User: A tryptophan and a run of three prolines mark this site on ribosomal RNA small subunit methyltransferase D from Lentisphaerota. How does this nanobody meet it?

Target: MEILGGLAKGIPLKVPSGLTVRPTGVRSRRALFDMLGDLRGRSVMDLFAGSGALGLEAASRGAVRADFVEMSPAALSVIRSNLAKVEKFCPDCRFSVIAGKAPECFRQLAVRMPPPDLIFADPPYAESAELLSALLENEAFLGWAVPSTLIWELPDTRPSLKVFPKEWKLCAVRELGASRFLFVRRV

Starting nanobody: EVQLVESGGGLVQAGGSLRLSCAASGFSISFGTTTWYRQAPGKEREWVAAIRRGGSISYADSVKGRFTISRDNSKNTVYLQMNSLKPEDTAVYYCNVIVIGANGRAREYWGQGTQVTVSS

Modelled complex:
Amino acid sequence: MEILGGLAKGIPLKVPSGLTVRPTGVRSRRALFDMLGDLRGRSVMDLFAGSGALGLEAASRGAVRADFVEMSPAALSVIRSNLAKVEKFCPDCRFSVIAGKAPECFRQLAVRMPPPDLIFADPPYAESAELLSALLENEAFLGWAVPSTLIWELPDTRPSLKVFPKEWKLCAVRELGASRFLFVRRV
Amino acid sequence: EVQLVESGGGLVQAGGSLRLSCAASGFSISFGTTTWYRQAPGKEREWVAAIRRGGSISYADSVKGRFTISRDNSKNTVYLQMNSLKPEDTAVYYCNVIVIGANGRAREYWGQGTQVTVSS
Repeated sequence: MEILGGLAKGIPLKVPSGLTVRPTGVRSRRALFDMLGDLRGRSVMDLFAGSGALGLEAASRGAVRADFVEMSPAALSVIRSNLAKVEKFCPDCRFSVIAGKAPECFRQLAVRMPPPDLIFADPPYAESAELLSALLENEAFLGWAVPSTLIWELPDTRPSLKVFPKEWKLCAVRELGASRFLFVRRV
Repeated sequence: EVQLVESGGGLVQAGGSLRLSCAASGFSISFGTTTWYRQAPGKEREWVAAIRRGGSISYADSVKGRFTISRDNSKNTVYLQMNSLKPEDTAVYYCNVIVIGANGRAREYWGQGTQVTVSS
């Protein structure tokens, strides 16, 4: 698995123990970032960061801040290792690695950090719908993420969304590679 | 050379007001995102207010309705108007600017900080 474009193109990324990098996951990440284009000047947060691939790709594409939220100690170690390799090529990007569980972590994060422009979320597929609902209903996140665009990766073709809370708007759905991405914003 | 100069801190009674300034030189403040942070003794640094390059403004919940961030491009300065001050607002306030240069490279600048003390 590697950075697919930008300043750190070709830098290899480790994956956490027990995770498998699938070819469709790589194709979906490429398609997403090719669609997003140049991220110069943007701040990003990678909520279920895993290996950090989404946040690190954003940094390679010009993001000026990339923050990683992950609860697993093993994944945190991998994110820090991958970050150490990538940050050398992205001197204008500021990084932080935050041990925390979304959405509960926003009680503290919403105080510590301004809201980013983009929030990536690629949670475990089995829990994705429940986690999205919990995030969108979280009081701290709701009040904080006002200017943000949330980019939520869904399981491939399984319908899991019924109704968004009234405070949120589904702005777009994009089929990219074998993944579906929801673009969600505050109203 | 880029500089950020913070001013306007001081001692004020609870309920009072102060206006902090963050004056930039060496670049146009309108091309940057400015964030005010504060740090009280023994606490983690927290954000207070931000004004983005395009003019979009965000406030932390703890200051919403009491603080107003603004930008004066003619003076190359970002202001933080702080009203209805509470002892909990006592902190060193820092100005942070992230600017994208003409070459597309981002630069992050910090001021030295200005003390705000709110007495009860």

Expert: Numbering each chain sequentially, nanobody framework residue W47 lies against target W144, V111, M113, P114 and P115, and hydrogen-bonds to the nearby backbone. CDR2 reaches target D117, while CDR3 meets target G41, V64, D92 and R94. All structures and outcomes here are computational predictions of the interface, not measurements.

User: Each variant mutates the parent sequence, the best nanobody so far. What about I98→R and V99→P in CDR3?

Expert: The variant is predicted to bind far more weakly, with no reliable placement. I98 normally rests on target V64, a greasy surface that may suit arginine poorly. V99 has no lasting contact, but proline could distort its backbone.

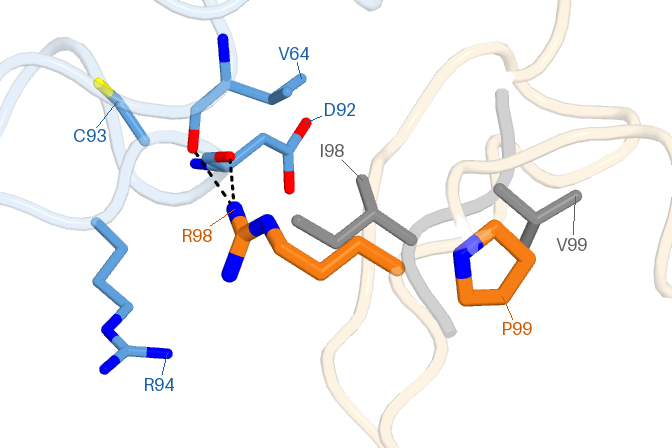
I98→R and V99→P near target V64, D92 and R94, with old side chains gray, new ones orange and target residues blue. Here and below, any dashes link polar atoms that lie close in one sampled model; the description keeps to bonds found in a majority of the models.

User: And G104→Y, in the same loop?

Expert: Predicted binding is much tighter. Glycine only grazes target R40, whereas tyrosine lies against it, a common aromatic–arginine pairing that may help in this sequence. Y104 joins the parent sequence.

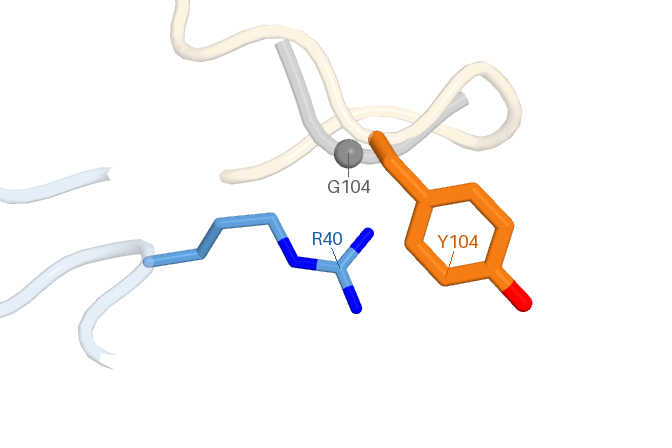
G104→Y beside target R40.

User: What do R52→V and S58→F do in CDR2?

Expert: They are predicted to make binding far worse, leaving the pose uncertain. R52 forms a salt bridge with target D117, hydrogen-bonds to the P115 backbone and touches P147. Valine lacks that charge and reach, and phenylalanine might crowd target P115, where S58 sits.

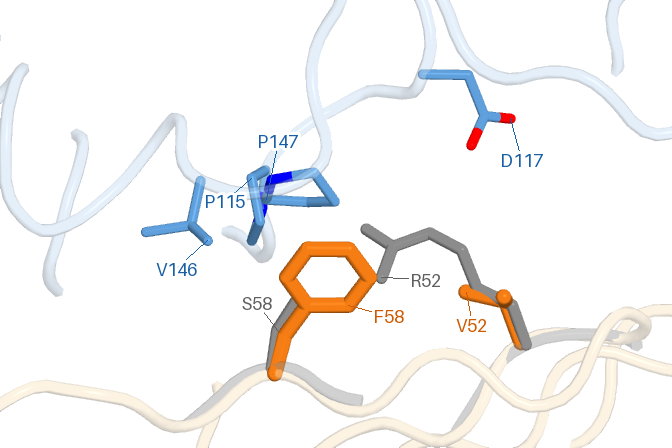
R52→V and S58→F overlaid on the parent's pose, near target P115, D117 and P147.

User: R52→H, with A106→S in CDR3?

Expert: This variant is expected to bind much more weakly. The shorter histidine only brushes R52's partners. S106 keeps alanine's backbone hydrogen bond to target D92 but loses its packing there. Nanobody W47 also loses target V111, and new CDR3 contacts with target L7, R40 and R61 apparently do not compensate.

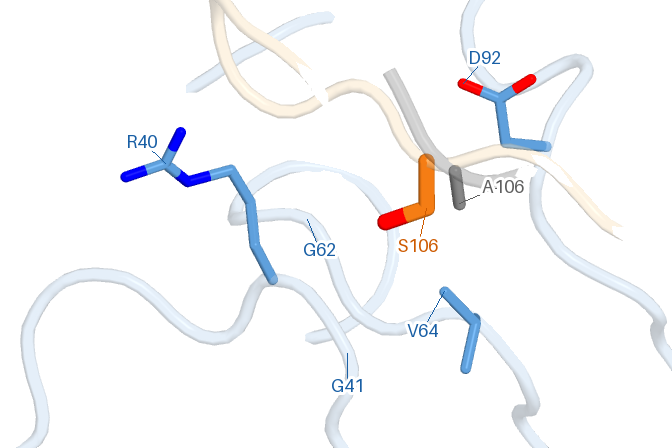
A106→S near target V64 and D92.

User: How about S58→N, plus R105→K in CDR3?

Expert: Binding is predicted to be far worse. N58 keeps target P115 and adds P147, but K105 gives up arginine's packing and salt bridge with target D92. That suggests positive charge alone is insufficient there.

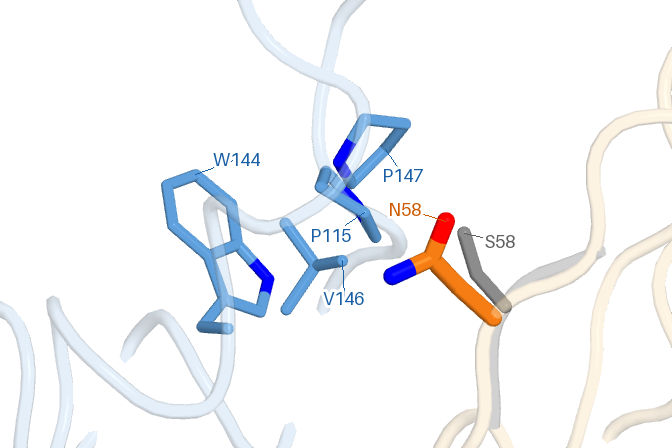
S58→N near target P115, W144 and P147.

User: What does V99→P do alone?

Expert: The nanobody is predicted to bind much more weakly. Proline skims target V64, while nanobody Y37 loses target P114, Y104 loses R40, and R105 loses its D92 salt bridge. Such scattered losses suggest a disturbed backbone.

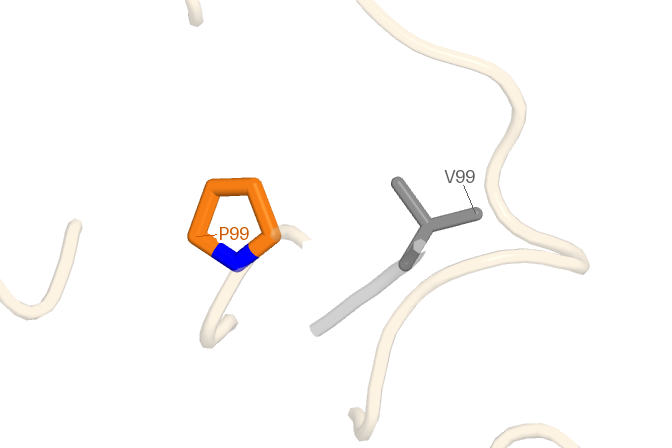
V99→P, with no target residue close enough to draw.

User: R52→A together with I98→R?

Expert: Far worse binding is predicted, and no dependable pose emerges. Alanine cannot bridge to target D117, and arginine replaces a hydrophobic partner of target V64. Either could be responsible.

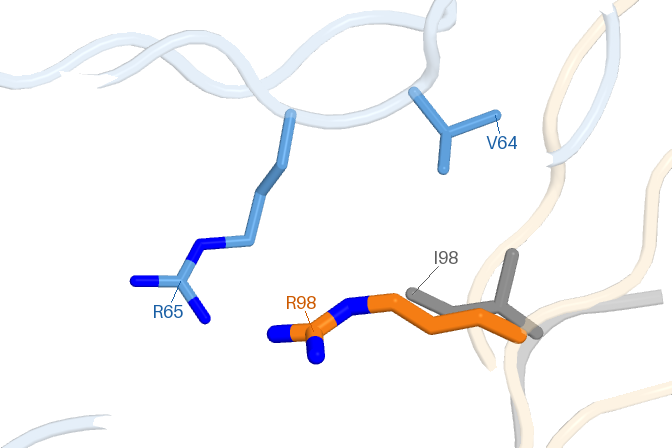
I98→R overlaid on the parent's pose, near target V64 and R65.

User: What about R52→K, with E108→D in CDR3?

Expert: The pair is predicted to bind far more weakly. Both salt bridges survive, to target D117 and R94 respectively, and D108 adds packing against R94. But lysine loses the target P115 hydrogen bond and P147 contact, so arginine's broad, flat tip may matter.

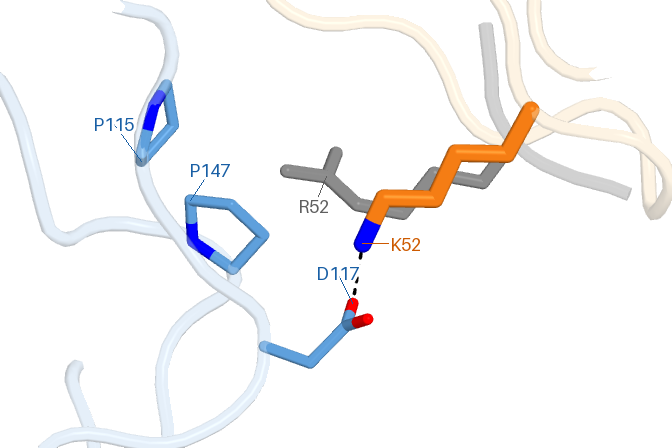
R52→K near target P115, D117 and P147.

User: And T35→K in CDR1, with R52→H?

Expert: Predicted binding is much worse, without a trustworthy pose. T35 sits at the edge of target P114, where a long, charged lysine may not fit, and histidine is unlikely to replace R52's bridge to target D117.

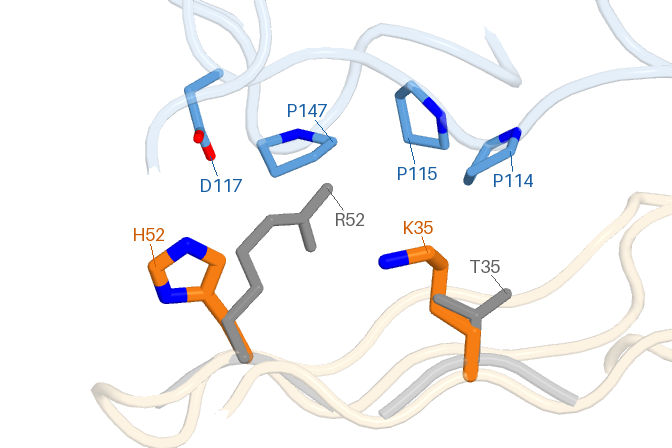
R52→H and T35→K overlaid on the parent's pose, near target P114, P115 and D117.

User: S28→T in CDR1 and S56→T in CDR2?

Expert: This variant is predicted to bind better. Each mutation adds a methyl group. Neither serine has a stable target contact, nor does T28, and T56 just grazes target P147, so contacts hardly explain the gain. Both enter the parent sequence.

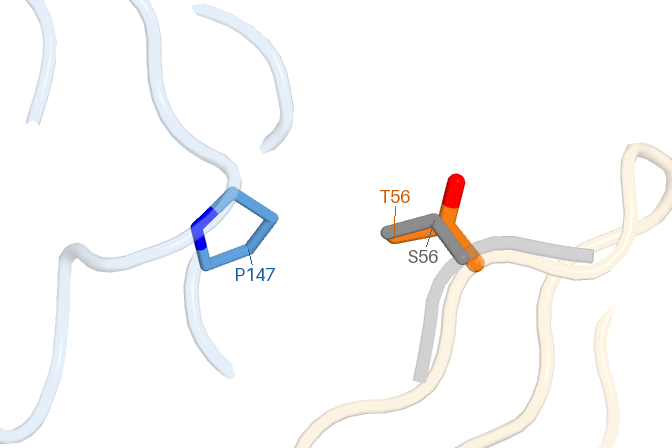
S56→T near target P147.

User: How do I100→L and R105→F fare in CDR3?

Expert: They are predicted to bind far worse, with placement uncertain. Phenylalanine cannot form R105's salt bridge with target D92, and leucine's different branching may alter the fit I100 has against target G41.

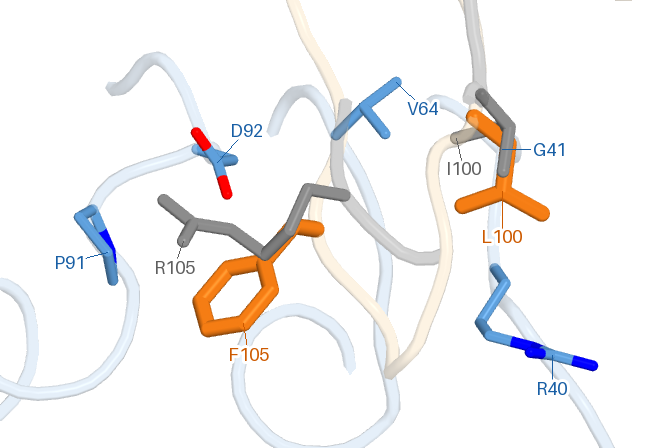
R105→F and I100→L near target G41 and D92.

User: R53→K in CDR2, with R105→I?

Expert: Much weaker binding is expected, and the pose is unreliable. R53 only brushes target R40, so removing the charged partner of target D92 seems the likelier cause.

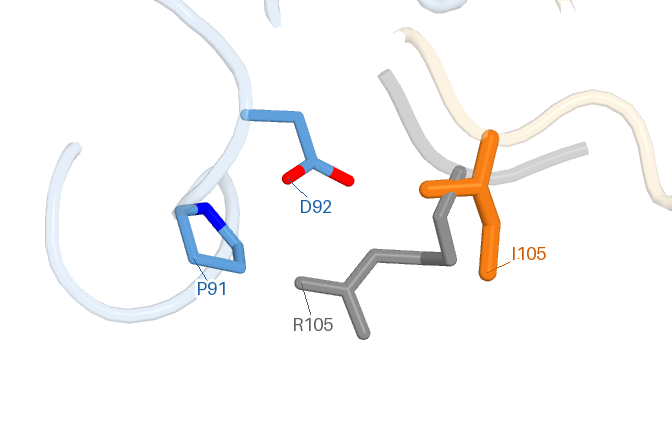
R105→I near target P91 and D92.

User: What about A106→L?

Expert: That mutation is predicted to make binding far worse, with no convincing pose. Alanine nestles against target D92 and hydrogen-bonds to it through its backbone, so leucine probably lacks room.

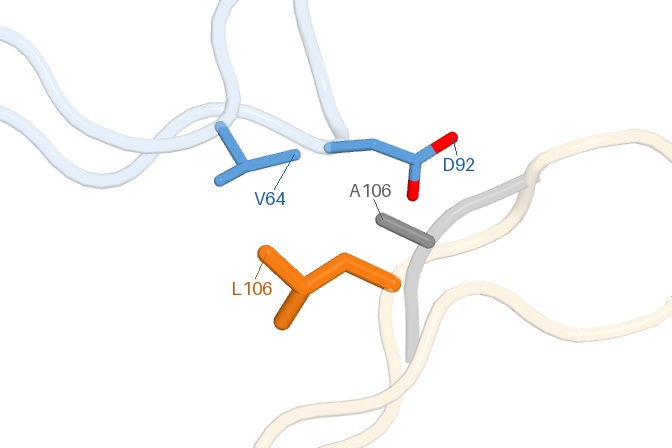
A106→L near target V64 and D92.

User: And T28→S with E108→A?

Expert: The variant is predicted to bind far more weakly and cannot be placed reliably. T28 has no lasting contact, whereas E108 lies against target R94 in a salt bridge. Losing that charge is a plausible cause, though the mutations are not separated.

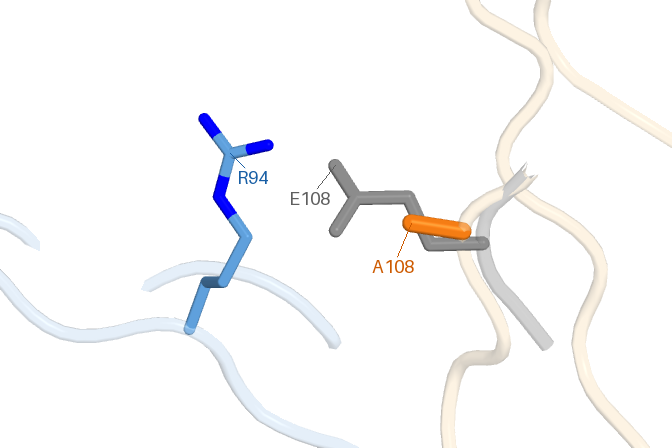
E108→A overlaid on the parent's pose, near target R94.

User: What does V99→P do in the current parent sequence?

Expert: Again, predicted binding is much worse. Neither residue holds a target contact, so contacts give no explanation. Proline restricts the backbone and removes its hydrogen-bond donor, which may misshape CDR3.

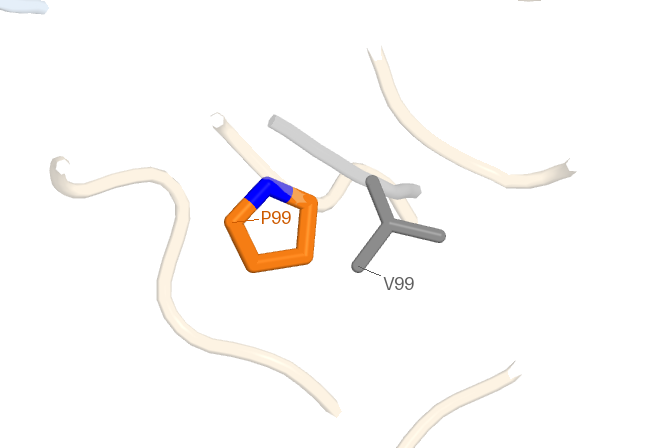
V99→P, with no target residue within drawing range.

User: S58→G and Y104→N?

Expert: Together they are predicted to bind far more weakly. N104 still lies against target R40, but G58 loses serine's contact with target P115. That loss, or glycine's flexibility, may contribute.

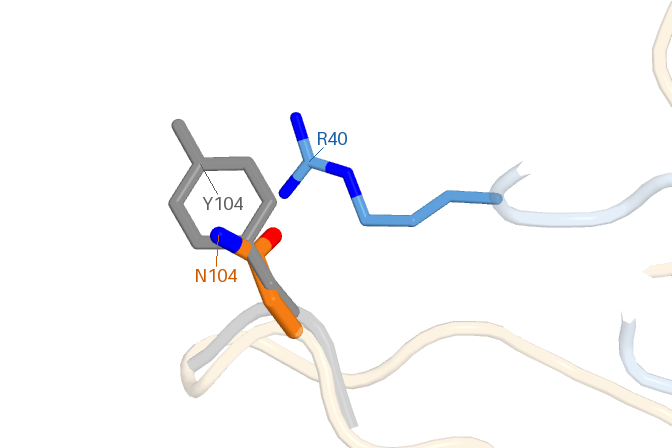
Y104→N beside target R40.

User: R105→K with E108→S?

Expert: Far worse binding is predicted. Lysine only skims target D92 and serine leaves target R94, so both salt bridges go. Nanobody A106 gains contact with target V64, seemingly a poor substitute.

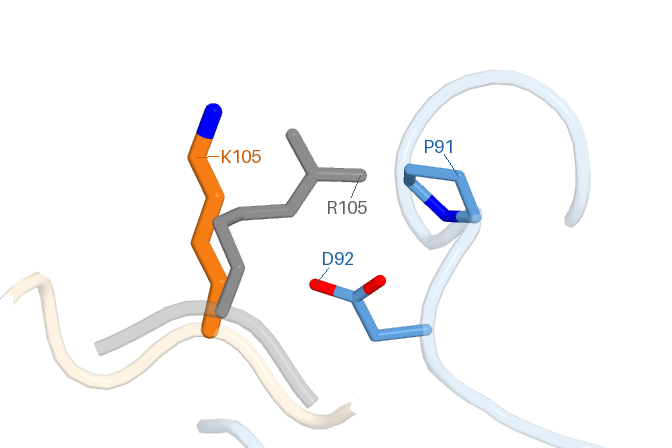
R105→K near target P91 and D92.

User: And G101→L with Y104→G, both in CDR3?

Expert: This variant is predicted to bind more tightly and becomes the parent sequence. Position 101 has no stable target contact before or after, and G104 gives up target R40. Contacts do not explain the gain; perhaps the loop's preferred shape changes.

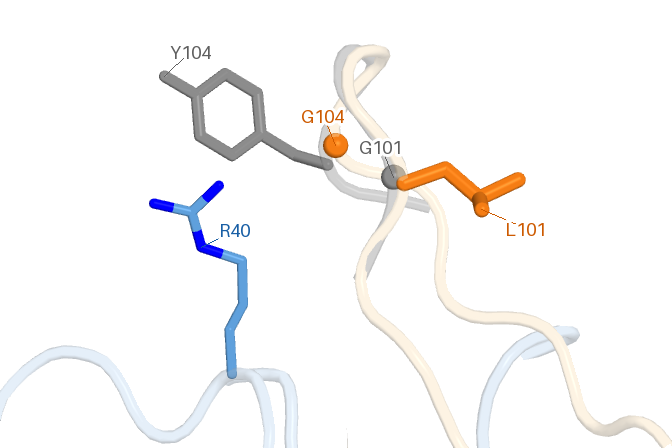
Y104→G and G101→L near target R40.

User: Which design comes out best overall?

Expert: That one, carrying S28→T, S56→T and G101→L, with position 104 back to glycine. It is predicted to bind far better than the start, with a confidently modelled interface.

Final nanobody: EVQLVESGGGLVQAGGSLRLSCAASGFTISFGTTTWYRQAPGKEREWVAAIRRGGTISYADSVKGRFTISRDNSKNTVYLQMNSLKPEDTAVYYCNVIVILANGRAREYWGQGTQVTVSS

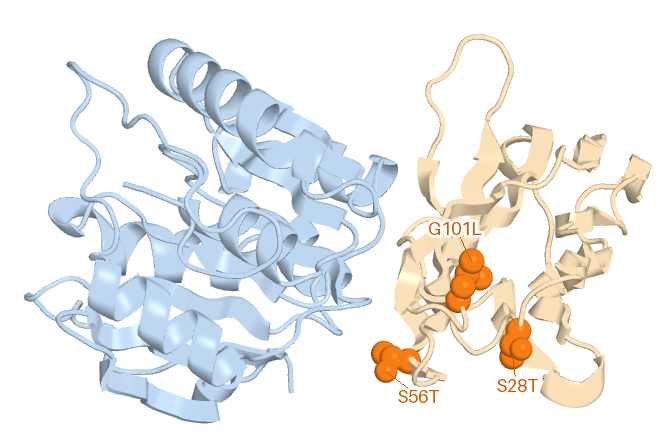
The final complex, target pale blue and nanobody pale orange, with side chains differing from the start as orange spheres.

User: So what does this target want from a binder?

Expert: The predictions favor keeping the central contacts. Nanobody W47 covers the hydrophobic patch around target V111, P115 and W144, with Y37 and T35 against P114 and a small S58 against P115. Hydrophobic I98 and I100 meet target V64 and G41.

Around these, they favor complementary charges: nanobody R52 for target D117, R105 for D92 and E108 for R94, with compact A106 beside D92. The final model also pairs nanobody R107 with target D92, E44 with R112, and K64 with the G143 backbone.

They disfavor proline at nanobody position 99 and bulk at 106. Every variant replacing R52, R105 or E108 is predicted to bind far worse, even with charge preserved, although each also carries another mutation. The retained mutations lie at the margins, where the predictions favor T28, T56 and L101 in combination.